The binder covers a surface of cytochrome c from Hyphomicrobiales that is made of two helical stretches and the loops adjoining them. The helices present charged side chains, a histidine and small alanines, while the loops offer mostly nonpolar surface, including valine and proline. All structures here are computed, and every change in binding comes from a model's assessment of predicted interfaces, with nothing measured.

Target sequence: MSLLLAAGLVSASSASAQTQKEEHEEQKVTLRAIMSHLGAEYLRLTNALLIDDFKALQESAKAIEGHPLPDEIIAAIKDKLGKSFHGFERVDEESHRAAADLARRAAAKDIVGAAKAFGSLAQGCVSCHKQFRATLRPLSD

Starting binder sequence: SLEELKKEIREIVKAINAVVKKSDPDDPNTIKLKDAAAYLQYMLKELDKNPEAEGTLKSSIKFNIAKAKSIIAILEADLNQ

Predicted complex (target, then binder):
């Protein structure tokens, strides 16, 4: 038992270092990449709204509402904002609610309600950028 | 199917990386492709963690793959000059 553990430790250390280097080069998502994706979904959302494409409207709204955000990016945002992180969370929650409402309106084929939710989502996006973009810019690289 | 979607992600990420290596690193299209690859790799990890997310993420993933293919075509055309 002891001899197997010693051999495994040596081999694991060497392989782990090489794997971590490759992961850093190809796997780290940045805040810029996330915002670029959200921008693309926002454009898809906008077109869907204008042509009454309720399926695309629901899909893009859900993509905006449920976009993944890695824990390390959340931690970096929290570190940069300090006490202001609570304000960031509030604006983020308002934006999520607007996207969720938009998805519900699309499912109900309620284009007027969807347009109102779209307006609220736009306000959330602008509010976040106006308040936090300058501070968070170093995380975008 | 889920496995087909994962395969599409892996294939497009490989194609992106190949084009990015031979492209101008300061070209906005190169930067967009690097961002797309990073995002799609993160999506692959999310699908590994939660296979049920396929239904929610599939349309967005396919949309991003199509955009990446369009940008690859632009950069490859420039490289043939």
């Amino acid at each position: 038992m002891s001899l197997l553990l010693a051999a495994g430790l040596v081999s694991a250390s060497s392989a782990s270092a090489q794997t971590q280097k490759e992961e850093h080069e190809e796997q780290k998502v940045t805040l810029r990449a996330i915002m670029s994706h959200l921008g693309a979904e926002y454009l898809r959302l906008t077109n869907a709204l204008l042509i009454d494409d309720f399926k695309a409207l629901q899909e893009s709204a859900k993509a905006i509402e449920g976009h993944p955000l890695p824990d390390e990016i959340i931690a970096a945002i929290k570190d940069k904002l300090g006490k202001s992180f609570h304000g960031f969370e509030r604006v983020d929650e308002e934006s999520h609610r607007a996207a969720a409402d938009l998805a519900r309106r699309a499912a109900a084929k309620d284009i007027v309600g969807a347009a109102k939710a779209f307006g609220s989502l736009a306000q959330g996006c602008v509010s976040c950028h106006k308040q936090f973009r300058a501070t968070l810019r170093p995380l975008s690289d | 199917s889920l496995e087909e979607l994962k395969k599409e992600i892996r294939e497009i990420v490989k194609a992106i990386n190949a084009v990015v290596k031979k492209s101008d690193p300061d070209d906005p299209n190169t930067i967009k492709l690097k961002d797309a690859a990073a995002y799609l790799q993160y999506m692959l990890k999310e699908l590994d963690k939660n296979p049920e997310a396929e239904g929610t993420l599939k349309s967005s993933i396919k949309f991003n793959i199509a955009k990446a293919k369009s940008i690859i075509a632009i950069l490859e055309a420039d490289l043939n000059q």

The 81-residue binder meets the target with its second and third helices. On helix 2, D35 forms a salt bridge with target R32, Y39 hydrogen-bonds to target H37, and Y42 lies against target V29, P68 and P70. On helix 3, S60 hydrogen-bonds to target H37 and E41, and F63 rests on target A40 and R44. Each step mutates the parent, meaning the best design so far, and is compared with it.

## Step 1: N17E

With N17E, predicted binding holds steady. Binder position 17 sits on helix 1, and neither asparagine nor glutamate keeps a steady contact with the target there. The added negative charge presumably has little to act on. The parent stays as it is.

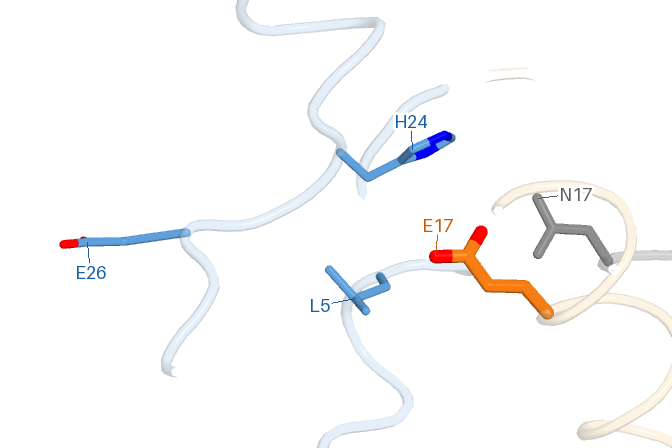
Binder mutation N17E near target L5, H24 and E26, with the old side chain in gray, the new one in orange and target residues in blue. Each close-up shows one of several predicted models, with close polar atoms joined by dashes; the text counts only contacts that most of the models share.

## Step 2: Q41S, K45R and F63A

The binder with Q41S, K45R and F63A should bind the target less avidly than the parent. The model cannot place this variant reliably, so we have only the old contacts to reason from. On binder helix 2, Q41 lies against target E26 and Q27, while K45 has no lasting partner. On helix 3, F63 covers target A40 and R44. Serine and alanine offer less surface than the residues they replace, which may matter, but no single mutation can be blamed. None is kept.

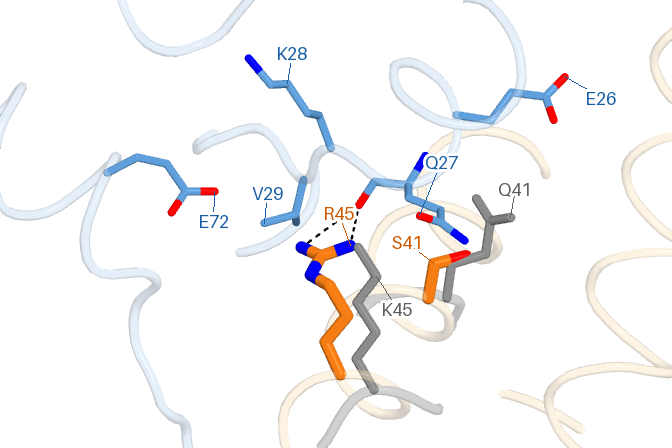
Binder mutations Q41S and K45R, with target E26, Q27, K28, V29 and E72.

## Step 3: Y39H

Predicted binding after Y39H improves greatly. The tyrosine on binder helix 2 touches and hydrogen-bonds to target H37. Histidine stays against H37, adds contact with target I34 and H67, and directs its hydrogen bond to H67. Binder N64 also settles against target H37.

An imidazole is shorter than a phenol and has ring nitrogens that can donate or accept hydrogen bonds. It plausibly fits better between the target's histidines. This variant becomes the parent.

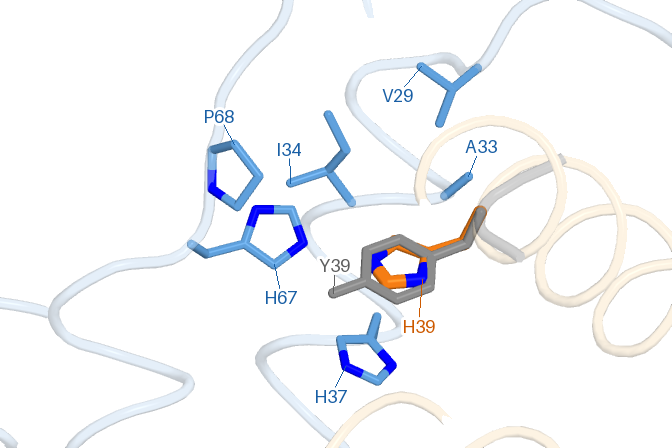
Binder mutation Y39H among target I34, H37, H67 and their neighbors.

## Step 4: N64A

With N64A, binding is predicted to improve. The asparagine on binder helix 3 rests against target H37, which alanine only grazes. Binder H39 also loses its close packing with target I34 and H67, so the contacts do not explain the gain. Alanine favors a helix and avoids burying a polar amide, and either property might help. N64A is carried forward.

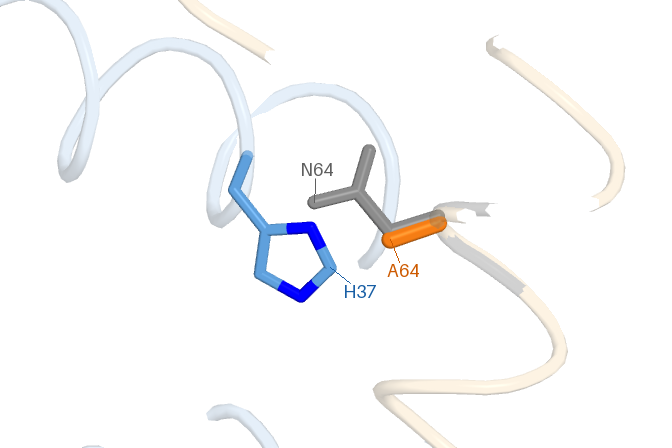
Binder mutation N64A beside target H37, with the old binder laid onto the new pose.

## Step 5: S60N

The binder with S60N should bind much less avidly than the parent. On binder helix 3, the serine hydroxyl hydrogen-bonds to target H37 and E41. Asparagine keeps the H37 bond but gives up E41, instead touching target A63 and bonding to its backbone. The binder moves on the target, and its S59 loses a hydrogen bond to target E59. In this setting, the new backbone bond apparently fails to repay the lost links to the glutamates. The parent keeps S60.

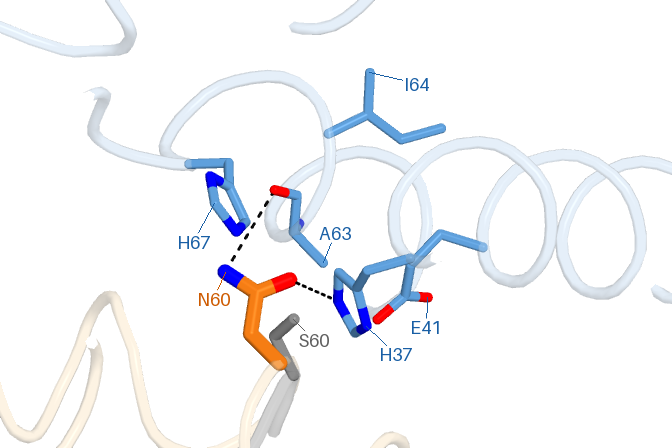
Binder mutation S60N with target H37, E41, A63 and H67, the old binder being laid onto the new pose.

## Step 6: K67N

Modelled binding after K67N improves. The lysine on binder helix 3 has no steady partner, and the asparagine only brushes target A40 as the binder adjusts its position. So faint a contact explains little. Removing a long, positively charged side chain from the neighborhood of target R44 may allow a better seating. K67N joins the parent.

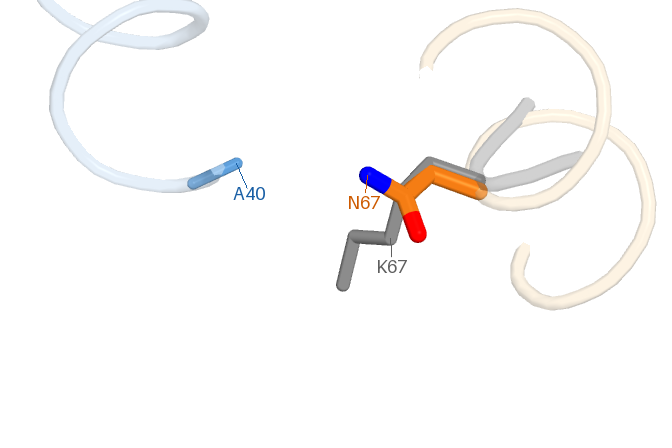
Binder mutation K67N opposite target A40.

## Step 7: Q41N, S59I and A64W

With Q41N, S59I and A64W, predicted binding weakens sharply, and no dependable bound arrangement emerges. In the parent, binder Q41 skims target E26 and Q27, binder S59 touches and hydrogen-bonds to target E59, and binder A64 just reaches target H37. Isoleucine cannot supply the serine's hydrogen bond, and tryptophan may be too bulky beside H37. These are plausible causes, but the step does not separate them. All three mutations are dropped.

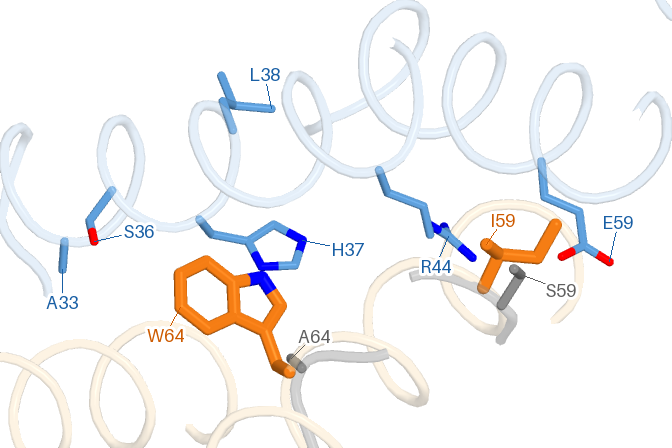
Binder mutations S59I and A64W near target H37, R44 and E59, with the variant laid onto the earlier design's pose.

## Step 8: F63H

The binder with F63H is expected to bind less avidly than the parent. The phenylalanine on binder helix 3 lies across target A40, E41 and R44. Histidine touches the same residues and adds a hydrogen bond to E41, so the contacts alone would suggest a gain. A polar ring costs more to strip of water, however, and its bond may add little while binder S60 already serves E41. F63 stays.

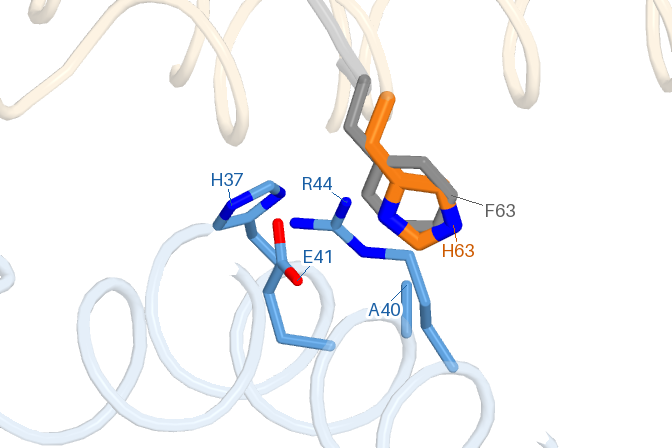
Binder mutation F63H against target H37, A40, E41 and R44.

## Step 9: N67Y

Predicted binding after N67Y deteriorates greatly. Where the binder's asparagine merely brushes target A40, tyrosine makes full contact with it, which does not by itself explain the loss. Since lysine also fares worse than asparagine, a reasonable inference is that this position on helix 3 suits a compact side chain. The parent retains N67.

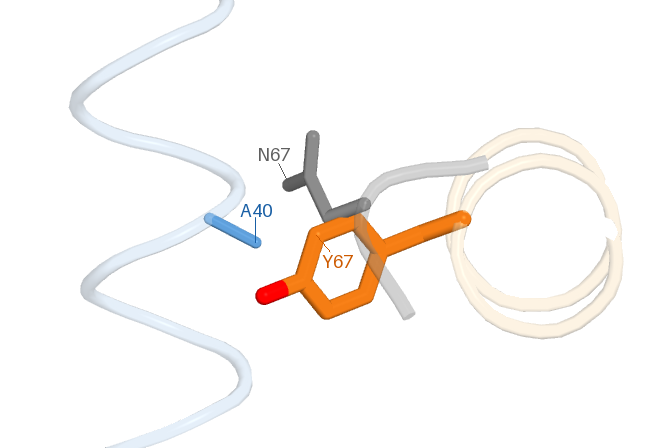
Binder mutation N67Y opposite target A40.

## Step 10: N17V, Y42L and F63H

With N17V, Y42L and F63H, computed binding weakens severely, and the model finds no placement it can trust. In the parent, binder N17 only grazes target E26. Binder Y42 spreads over target V29, P68, L69 and P70 and hydrogen-bonds to the L69 backbone, while binder F63 covers target A40, E41 and R44.

Aromatic rings stack well on prolines, and leucine lacks that flat face. F63H is also unfavorable by itself in this parent, so the loss cannot be assigned to Y42L alone. The parent is unchanged.

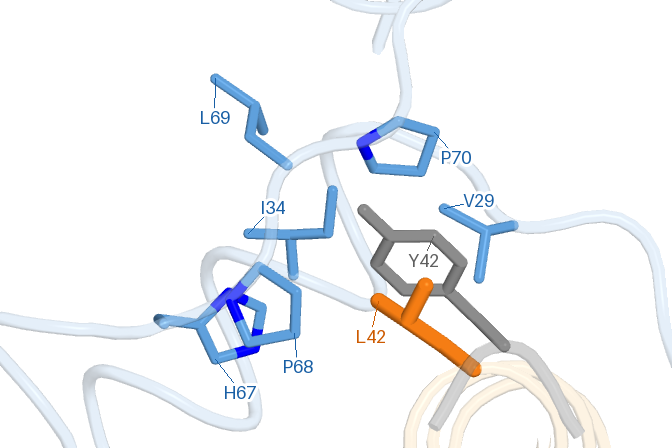
Binder mutation Y42L beside target V29, P68, L69 and P70.

## Step 11: S60N

The binder with S60N, now in a parent carrying N67, should bind far less avidly than that parent. The asparagine hydrogen-bonds to target H37 and lies against H37 and target A63, but the serine's bond to target E41 is gone. This loss is shared with step 5, which suggests that leaving E41 without a polar partner is costly. The mutation is set aside.

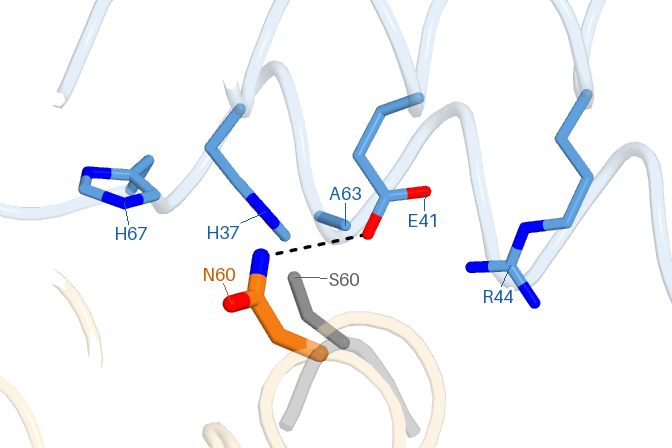
Binder mutation S60N among target H37, E41, R44, A63 and H67.

## Step 12: S60L

Modelled binding after S60L deteriorates steeply, and the variant's position on the target is uncertain. Leucine cannot reproduce the serine's hydrogen bonds to target H37 and E41, and it brings a larger, greasy side chain to a polar site. Binder position 60 probably needs to hydrogen-bond. Serine remains in the parent.

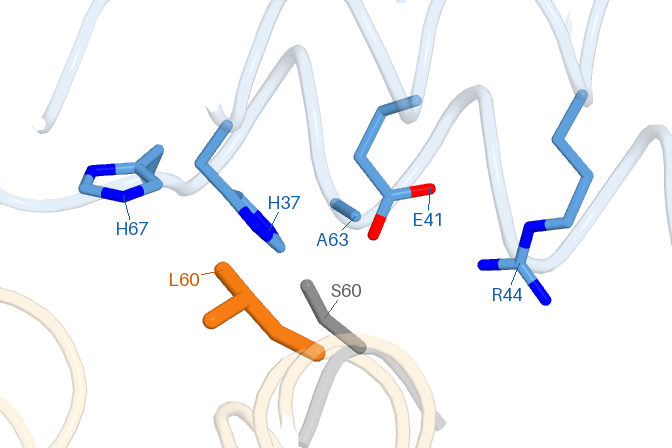
Binder mutation S60L with target H37, E41, R44, A63 and H67.

## Step 13: H39Y

With H39Y, which restores the starting residue, predicted binding weakens. Both rings touch target H37, but tyrosine hydrogen-bonds to H37 whereas histidine bonds to target H67. The result agrees with step 3 in a different background, strengthening the inference that the smaller ring and its link to H67 suit this site. The binder keeps H39.

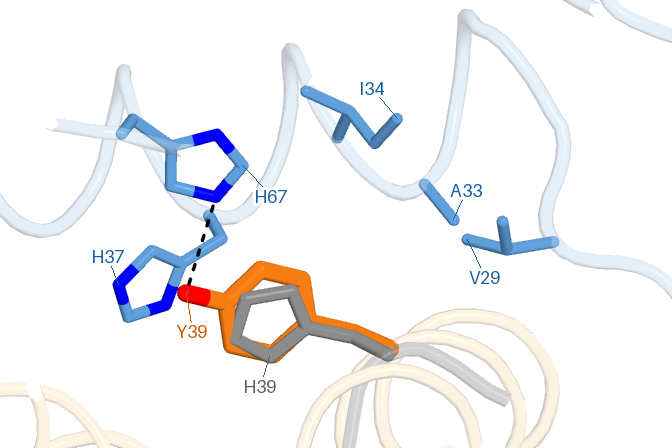
Binder mutation H39Y among target A33, I34, H37 and H67.

## Step 14: Y42F, S60N and F63H

The binder with Y42F, S60N and F63H should bind more avidly than the parent. Binder F42 still covers target V29, P68, L69 and P70, though without a hydroxyl it cannot bond to the L69 backbone. Binder N60 keeps the hydrogen bond to target H37, gives up target E41, bonds to the backbone of target A63 and touches A63 and target H67. Binder H63 leaves target A40, stays against target E41 and R44, and hydrogen-bonds to E41. As the binder reseats, its N67 gains a hydrogen bond to target R44 and its S59 lets go of target E59.

S60N and F63H are each unfavorable alone. One reading is that they complement each other, with histidine taking over E41 as asparagine turns toward the target backbone. Yet Y42F is never tested separately, so the credit belongs to the set. All three enter the parent.

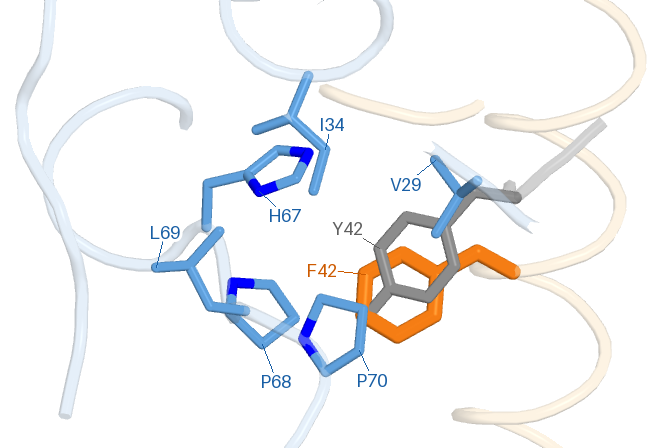
Binder mutation Y42F beside target V29, P68, L69 and P70.

## Step 15: D26V, D35E and H63N

Predicted binding after D26V, D35E and H63N deteriorates. Binder position 26 lies in a loop and has no steady target contact with either residue. On binder helix 2, E35 touches target R32 and A33 but loses the aspartate's salt bridge to R32. Binder N63 preserves the histidine's contacts with target E41 and R44, including the E41 hydrogen bond, and binder S59 gains a bond to the backbone of target E59. The lost salt bridge is the most visible suspect, although it is not isolated. None of these mutations is kept.

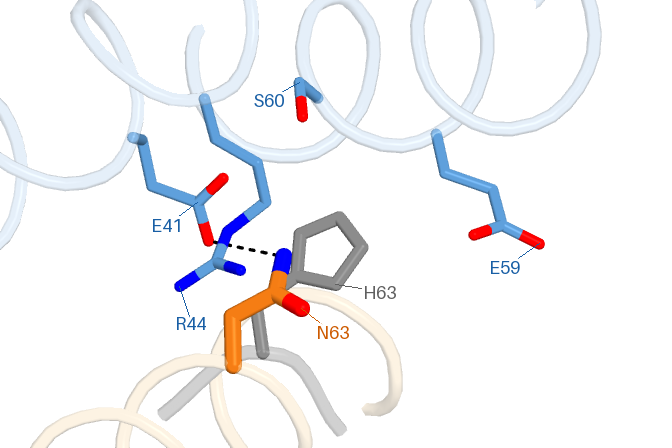
Binder mutation H63N with target E41, R44, E59 and S60.

## Step 16: E46D

With E46D, binding is predicted to weaken greatly. Both acids on binder helix 2 make only glancing contact with target P68. Nearby, binder M43 loses its contact with P68, while binder H63 gains one with target E59. These changes hardly account for so large a drop. Aspartate is shorter and less favorable in a helix, so it may disturb the segment that holds M43 against the proline. E46 stays.

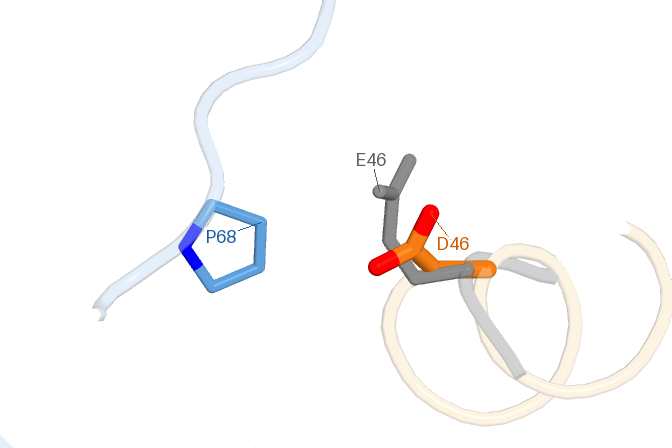
Binder mutation E46D next to target P68.

## What this target wants from a binder

The best design comes from step 14 and carries Y39H, Y42F, S60N, F63H, N64A and K67N. Its interface is modelled with confidence, and it is predicted to bind far better than the starting binder.

Final binder sequence: SLEELKKEIREIVKAINAVVKKSDPDDPNTIKLKDAAAHLQFMLKELDKNPEAEGTLKSNIKHAIANAKSIIAILEADLNQ

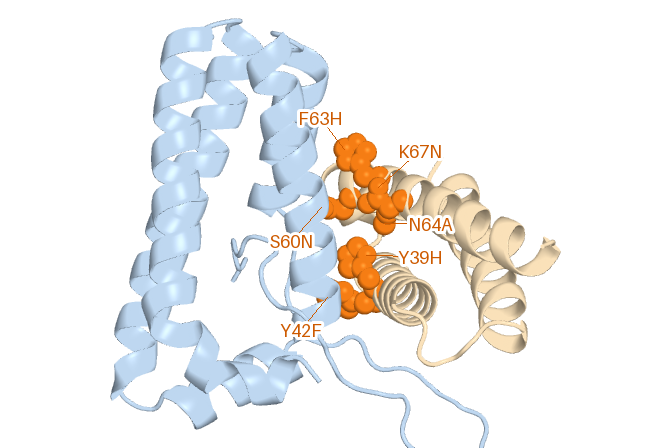
The final complex, with the target in pale blue, the binder in pale orange and side chains that differ from the start as orange spheres.

On binder helix 2, the predictions favor histidine over tyrosine at 39, touching target H37 and bonding to target H67. They are also consistent with an aromatic ring at 42 over target V29 and the P68 to P70 loop, and with aspartate at 35 for the salt bridge to target R32, though neither position is tested alone. Binder A38, M43, T56 and L57 complete the cover of the target's loops and the adjoining G66.

On helix 3, the predictions favor a small hydrogen-bonding residue at 60 facing target H37, along with a polar partner for target E41. Binder S60 fills both roles when position 63 is phenylalanine, while N60 and H63 share them in the best design, alongside F42. Compact side chains are preferred farther along, with alanine at 64 and asparagine at 67, which ends up bonding to target R44.

The predictions argue against leucine at binder position 60, lysine or tyrosine at 67, aspartate at 46, and either S60N or F63H introduced alone. An added contact is no guarantee of better predicted binding here, and a mutation needs to be judged together with its neighbors.